# Recognition of an anti-sigma factor antagonist by an antibody Fv

The target was an anti-sigma factor antagonist from a Solirubrobacterales bacterium, possibly a single domain of it: MQSNFAVETHITGGVVRLALSGELDLVSTPALERAMDELTPEVELIIIDLRAVEFMDSTGLHGVLRAQQRAHDSSQRFALIRGGDQVQRLFELTGVAEGLTIVDSPGELVEAHGTSWRQAETET

The starting Fv, numbered sequentially along VH and VL, was: VH: QVQLVQSGAEVKKPGSSVKVSCKASGYTTTGGAIHWVRQAPGQGLEWMGWIVLLLGYPQYNEKFKGRVTITADKSTSTAYMELSSLRSEDTAVYYCARRKKSISYWGQGTTVTVSS VL: DIQMTQSPSSLSASVGDRVTITCKASQNILSRLAWYQQKPGKAPKSLISSASNLQSGVPSRFSGSGSGTDFTLTISSLQPEDFATYFCQQRLDSPPTFGQGTKVEIK

A model of the two together, with the target as the first chain:
């Protein structure tokens, strides 16, 4: 049984969570790029959720790094939710783990931003 | 064990460019990332950017984007930082650093002096 | 960018004194804070990661505490070799900014 790559976009106020699933590689990285292209400037925090990613290679990792740089170029914050062992080992072996903001759950990031983000949401 | 060896001190005129090298050596030097940090005399530390050696993809502090170029040569396990349009406030010690398990390992530093 | 403000900028203390250095972040950085020691003419050296995790080979007289926006580095009994400048760095968001430093001088 083969998994196909997918990106599910979940928006809550100024926070966008891109939930990735399947394999992130040369063939599938353009779908991540398209999802990043569709985000509006009002997004304050972009979360790449790696929990359902089954495999990532160096091409996929490069795509994540480009997404991080694009977010920072637009003054948007960027973080990842920790993936499975295979993904995290790739980050450790390549040395990128310490240059990425990786958290264990989306709640940690929402709470770090939560007061100002949730205040803006309630004022609508 | 990872060692980082930087190129020697440089004296530059305003408006010119400088390119500092950082050679990573040791068993695991083909992977990893090199960060660039500078320290002006009597001042604190300022992160400039980083590059993943294996991927060759740099990321920059926006403060320096447009003037800094970070590159890598995989065949020599060497990272480079080039700073253009130099000004007197760019006078600093430039460090390369590697992080592993949250510990930072630093090169010896490269003094760049910009004077007219 | 997340601003990191250290206090005090400098201090003088005697050998054996308890020294406390604080670092304040402009916004919540969870526990994503590192401490460094730098001696004159040398590159910085890691002391503490993740606010409180003492690095291997660092003497146990060093400790770190805090979370959110307020962090503390403590030297429980100052030694002559602890004369240095100390920096904090946040590692939550890019760019990973540093505090301006605290110079510790031995009386």
């Amino acid at each position: 049984m083969q998994s196909n790559f997918a990106v599910e976009t979940h928006i809550t106020g100024g926070v966008v969570r891109l939930a990735l699933s399947g394999e992130l590689d040369l063939v599938s990285t353009p779908a991540l790029e398209r999802a990043m292209d569709e985000l509006t400037p009002e997004v304050e925090l972009i979360i790449i959720d790696l929990r359902a990613v089954e495999f990532m290679d160096s091409t996929g990792l490069h795509g994540v790094l480009r997404a991080q740089q694009r977010a920072h170029d637009s003054s948007q914050r960027f973080a990842l939710i920790r993936g499975g062992d295979q993904v995290q080992r790739l980050f450790e072996l390549t040395g990128v783990a310490e240059g990425l903001t990786i958290v264990d759950s989306p709640g940690e990031l929402v709470e770090a931003h939560g007061t100002s983000w949730r205040q803006a949401e309630t004022e609508t | 064990q990872v060692q980082l060896v930087q190129s020697g001190a440089e004296v530059k005129k305003p408006g010119s460019s400088v390119k500092v090298s950082c050679k990573a050596s040791g068993y695991t030097t083909t992977g990893g990332a090199i960060h660039w940090v500078r320290q002006a005399p009597g001042q604190g530390l300022e992160w400039m950017g980083w590059i993943v050696l294996l991927l060759g993809y740099p990321q920059y502090n926006e403060k320096f984007k447009g003037r800094v170029t970070i590159t890598a040569d995989k065949s020599t396990s060497t990272a480079y930082m080039e700073l253009s349009s130099l000004r007197s406030e760019d006078t600093a010690v430039y460090y390369c650093a590697r992080r592993k398990k949250s510990i930072s390992y630093w090169g010896q530093g490269t003094t760049v002096t910009v004077s007219s | 960018d997340i601003q990191m403000t250290q206090s005090p900028s400098s201090l003088s203390a005697s050998v054996g004194d308890r020294v406390t250095i604080t670092c304040k972040a402009s916004q919540n950085i969870l526990s994503r804070l590192a401490w460094y020691q730098q001696k004159p003419g040398k590159a910085p050296k890691s002391l503490i990661s993740s606010a409180s995790n003492l690095q291997s080979g660092v003497p146990s007289r060093f400790s770190g505490s805090g979370s959110g926006t307020d962090f503390t580095l403590t030297i429980s009994s100052l030694q002559p070799e602890d004369f240095a400048t100390y920096f904090c760095q946040q590692r939550l968001d890019s760019p990973p900014t540093f505090g301006q430093g605290t110079k510790v001088e031995i009386k």

The site spanned helices, strands and loops. VH covered the target's helix from Leu61 to Gln69 and the segment from Thr94 to Gly99, while VL reached the target's Arg77, Thr101, Ile102 and Ala112. Each variant was compared with the template, the best design up to that point. All structures and binding effects described here were computed, not measured, and may be mistaken.

## CDR-H2 and the target helix

The VH replacement Y57L reduced predicted binding. VH Tyr57 had lain against the target's His62, Leu65 and Arg66, whereas the leucine variant could not be placed reliably on the target. A broad aromatic ring probably covered this partly polar helix face better than a shorter, branched side chain could.

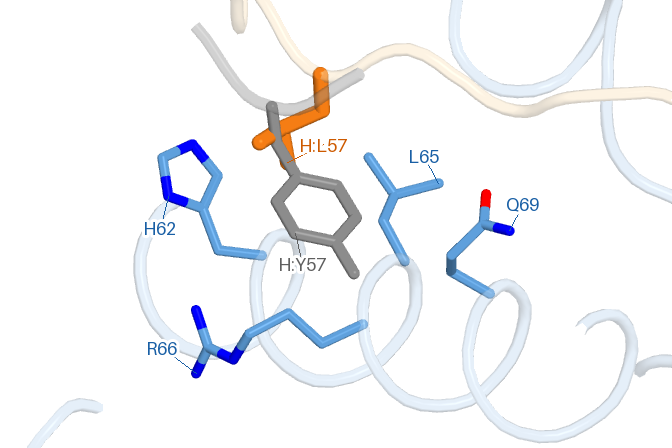
VH Y57L near target His62, Leu65, Arg66 and Gln69, with the old side chain gray, the new one orange and target residues blue. The close-ups each come from a single predicted structure, whose polar contacts are dashed; only those that persist from model to model count as bonds in the text.

## The VL loops around target Arg77

With VL Q27L, predicted binding improved, and the variant became the template. VL Gln27 had only grazed the target's Arg77, and leucine brushed both Arg77 and Ala112. Meanwhile, VH Lys65 lost its salt bridge to target Asp73. These contacts did not readily explain the gain.

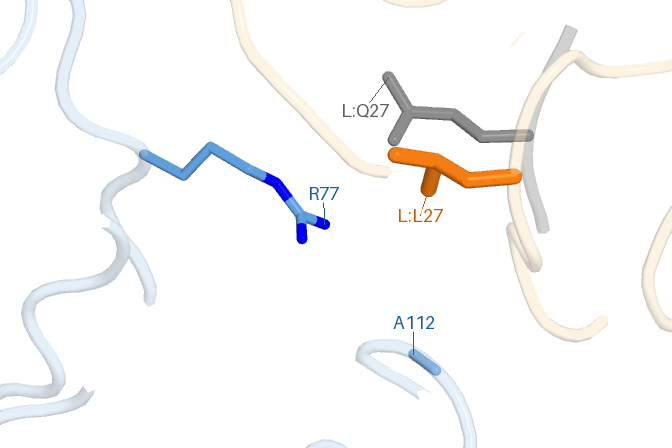
VL Q27L beside target Arg77 and Ala112.

VL D93W was also expected to help and was carried forward. The aspartate had formed a salt bridge with target Arg77. Tryptophan gave this up but stayed against Arg77 and reached Leu45, Thr101 and Ala112, while VL Asn28 and Leu30 gained contact with target Glu111. Covering this largely nonpolar patch with an indole ring apparently outweighed an ion pair that had to compete with water.

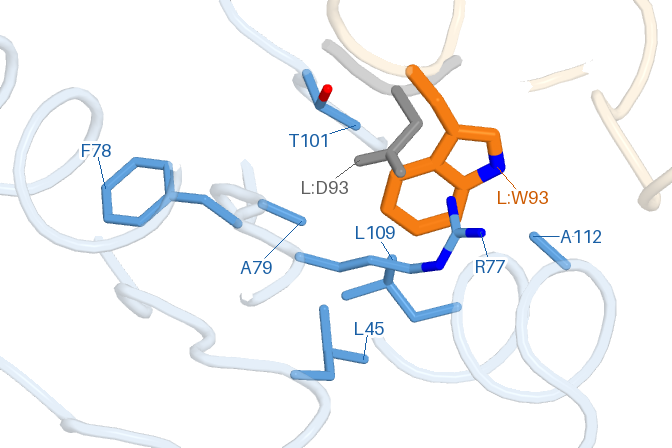
VL D93W among target Leu45, Arg77, Ala79, Thr101, Leu109 and Ala112.

## CDR-H1 at target Thr94

Predicted binding rose with VH G32N, which joined the template. The glycine backbone had hydrogen-bonded to that of target Thr94, a residue the asparagine hardly touched. Instead, VH Gly31 formed a backbone hydrogen bond with target Leu93, VH Ala33 met target Glu98, and VH His35 bonded to the Glu98 backbone, although VL Arg32 lost a salt bridge to target Glu108. The benefit probably came from reseating the loop, since asparagine permits fewer backbone conformations than glycine.

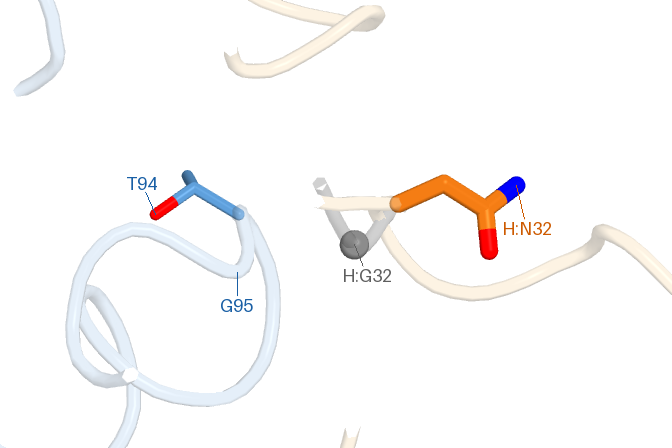
VH G32N next to target Thr94 and Gly95.

## The VL edge near target Thr101 and Ala112

VL L30K sharply reduced predicted binding. Leucine had rested on target Ala112; lysine lay against Glu108 instead, with no salt bridge despite the opposite charges. Across the interface, VH Ala33, His35 and Lys101 lost their contacts with target Glu98. Trading a nonpolar contact for an unpaired charge may have disturbed the seating of the whole Fv.

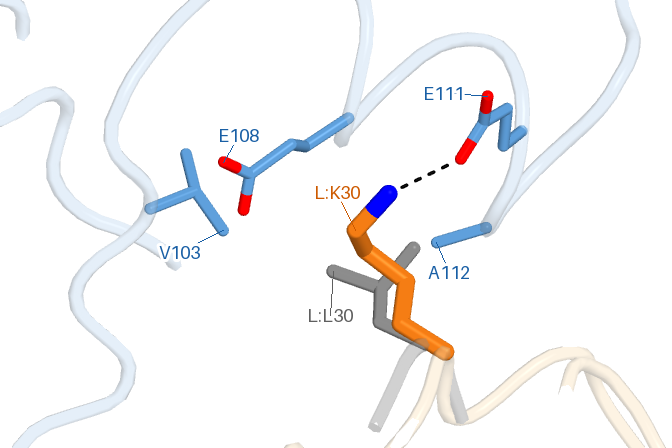
VL L30K near target Val103, Glu108, Glu111 and Ala112.

VL L92R was likewise expected to hurt severely. VL Leu92 had nestled against target Thr101 and hydrogen-bonded to it through its own backbone. The arginine variant had no dependable modelled arrangement, so its contacts were unknown, but a long, charged side chain was plausibly hard to accommodate beside target Val103 and Leu109.

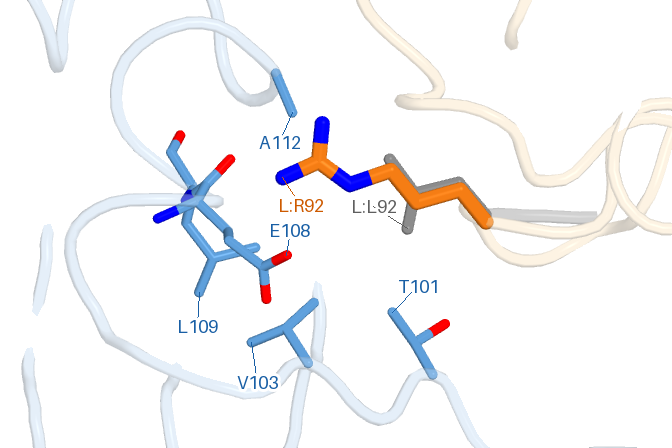
VL L92R laid onto the template's pose, with target Thr101, Val103, Glu108, Leu109 and Ala112.

At the same position, VL L92W lowered predicted binding, though less drastically. Tryptophan kept the backbone bond to target Thr101 and added contacts with Val103, Leu109 and Ala112. However, VH Ala33 and His35 let go of target Glu98, and VH Trp50 left target Leu65. Both replacements were larger than leucine, suggesting that extra bulk here came at the expense of fit elsewhere.

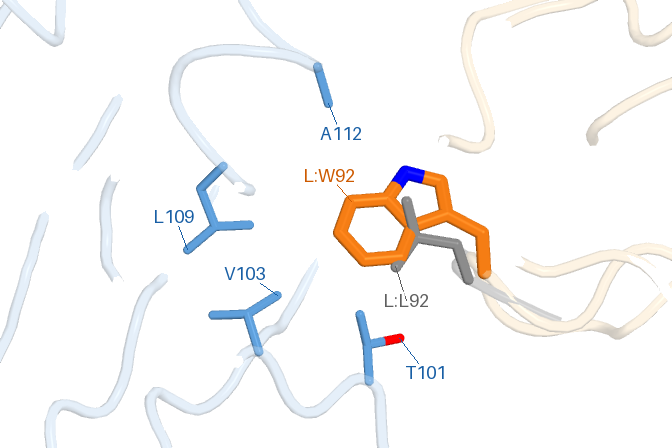
VL L92W against target Thr101, Val103, Leu109 and Ala112.

## The VH loops between target His62 and Glu98

VH A33L left predicted binding essentially unchanged and was not retained. Alanine had touched target Glu98, whereas leucine lay on Gly95 and Val96. VH Trp50 lost its own contact with Val96, and VH His35 its bond to Glu98, so the new packing seemed merely to offset what it displaced.

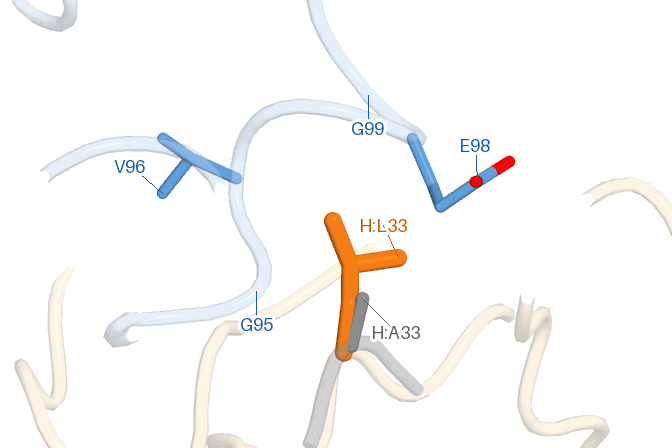
VH A33L near target Gly95, Val96, Glu98 and Gly99.

VH P58A made no appreciable difference to predicted binding either, and the template stood. Both proline and alanine only skimmed target Gln69. VH Tyr57 gained a hydrogen bond to Gln69, while VH Leu55 slipped off target Leu61 and His62, consistent with a loop rearranging without net benefit.

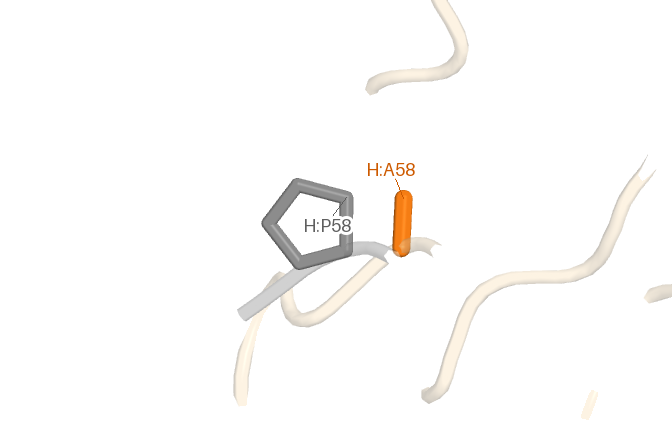
VH P58A, with no target residue close enough to be drawn.

For VH L55Q, predicted binding fell. Leucine had packed against target Leu61 and His62, with a backbone hydrogen bond to the latter. Glutamine still touched and bonded to His62 but lost Leu61, and the contacts of VH Ala33 and His35 with target Glu98 disappeared. A polar amide was probably a poor substitute for leucine against the nonpolar Leu61.

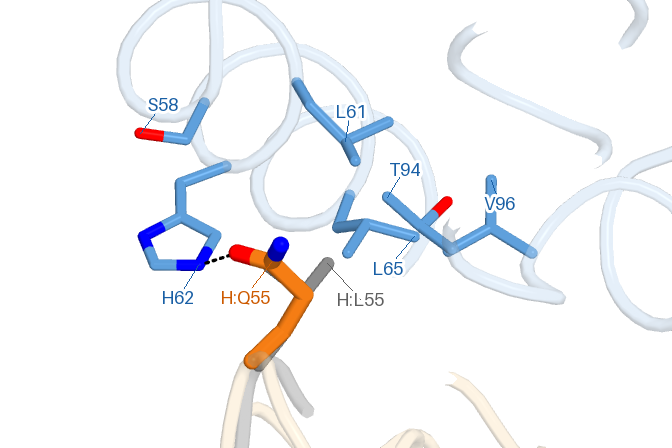
VH L55Q among target Leu61, His62, Leu65, Thr94 and Val96.

The double replacement VH N32K/L55F was expected to hurt. Lysine, like asparagine, made only glancing contact near target Thr94. Phenylalanine spread over target Ser58, Leu61, His62, Leu65 and Thr94 but lacked leucine's backbone bond to His62. CDR-H1 also lost its hold on target Leu93 and Glu98. Neither replacement was tried alone, so the loss could not be assigned to either.

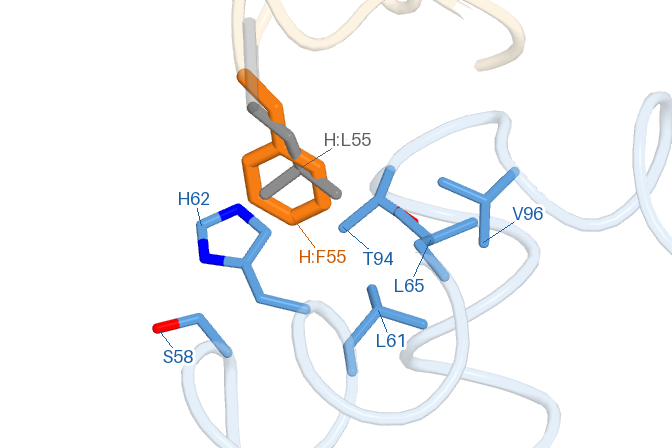
VH L55F, from the double variant, with target Ser58, Leu61, His62, Leu65 and Thr94.

VH H35R weakened predicted binding. Histidine had hydrogen-bonded to the backbone of target Glu98, which arginine scarcely contacted. VH Arg99 gained a salt bridge to Glu98, but the backbone bonds from VH Gly31 to target Leu93 and from VH Lys101 to Glu98 were lost. The compact imidazole apparently met a geometric requirement that the longer arginine could not.

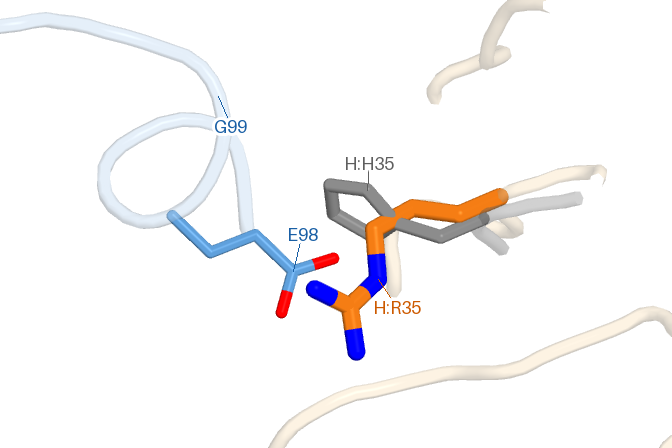
VH H35R beside target Glu98 and Gly99.

## The surface around target His72 and Arg77

The combination VH P58A/VL L27Q improved predicted binding and became the template. The restored VL Gln27 now hydrogen-bonded to target Arg77, which leucine had only brushed. VH Ala58 remained peripheral, but VH Gln59 exchanged its bond to the target Leu65 backbone for one to His72, and the VH Tyr60 backbone also bonded to His72. Because P58A alone had been neutral, the gain presumably required the glutamine, by itself or together with the alanine. The preference at VL position 27 thus appeared to depend on context, which now included VL Trp93.

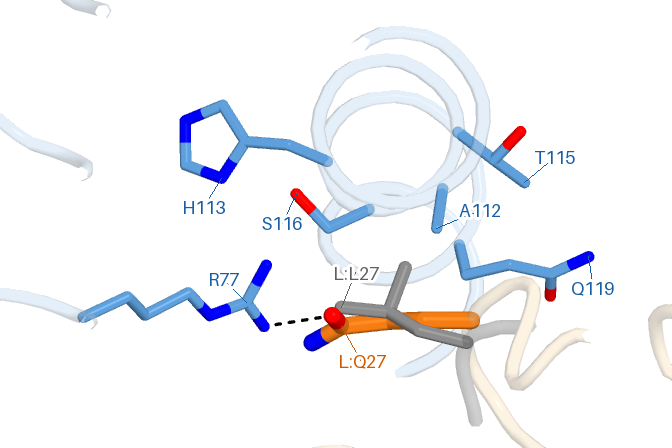
VL L27Q, from the double variant, with target Arg77, Ala112 and His113.

VL W93Y reduced predicted binding. Tryptophan in this template covered target Leu45, Arg77, Ala79, Thr101 and Leu109, whereas tyrosine retained only Leu45 and Arg77. Aromatic character alone seemed insufficient, since the smaller ring left much of the patch uncovered.

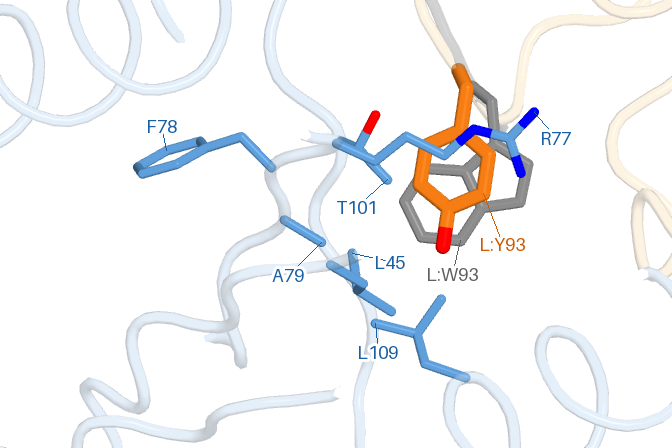
VL W93Y with target Leu45, Arg77, Ala79, Thr101 and Leu109.

## What the target wants from a binder

The best design carried VH G32N/P58A and VL D93W. Its predicted binding was greatly improved over the start, and its interface was modelled with confidence.

Its sequence was: VH: QVQLVQSGAEVKKPGSSVKVSCKASGYTTTGNAIHWVRQAPGQGLEWMGWIVLLLGYAQYNEKFKGRVTITADKSTSTAYMELSSLRSEDTAVYYCARRKKSISYWGQGTTVTVSS VL: DIQMTQSPSSLSASVGDRVTITCKASQNILSRLAWYQQKPGKAPKSLISSASNLQSGVPSRFSGSGSGTDFTLTISSLQPEDFATYFCQQRLWSPPTFGQGTKVEIK

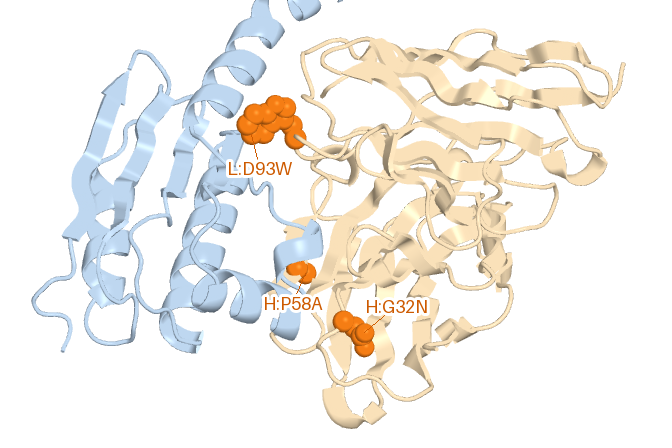
The final complex, with the target pale blue, the Fv pale orange and side chains that differ from the start as orange spheres.

The predictions favored a large indole at VL position 93 over the target's Leu45, Arg77, Ala79, Thr101 and Leu109, flanked by leucines at VL positions 30 and 92. Glutamine at VL position 27 suited target Arg77 in the final setting. On VH, they favored Tyr57 and Leu55 against the target helix, with Asn32 and His35 supporting hydrogen bonds from CDR-H1 to target Leu93 and Glu98. VH positions 33 and 58 tolerated the replacements tried.

The predictions argued against positive charges at VL positions 30 and 92 or VH position 35, extra bulk at VL position 92, a polar amide at VH position 55, and smaller side chains at VH position 57 or VL position 93. Added local contacts were no guarantee of better predicted binding, particularly when the VH contacts around target Glu98 were lost in exchange.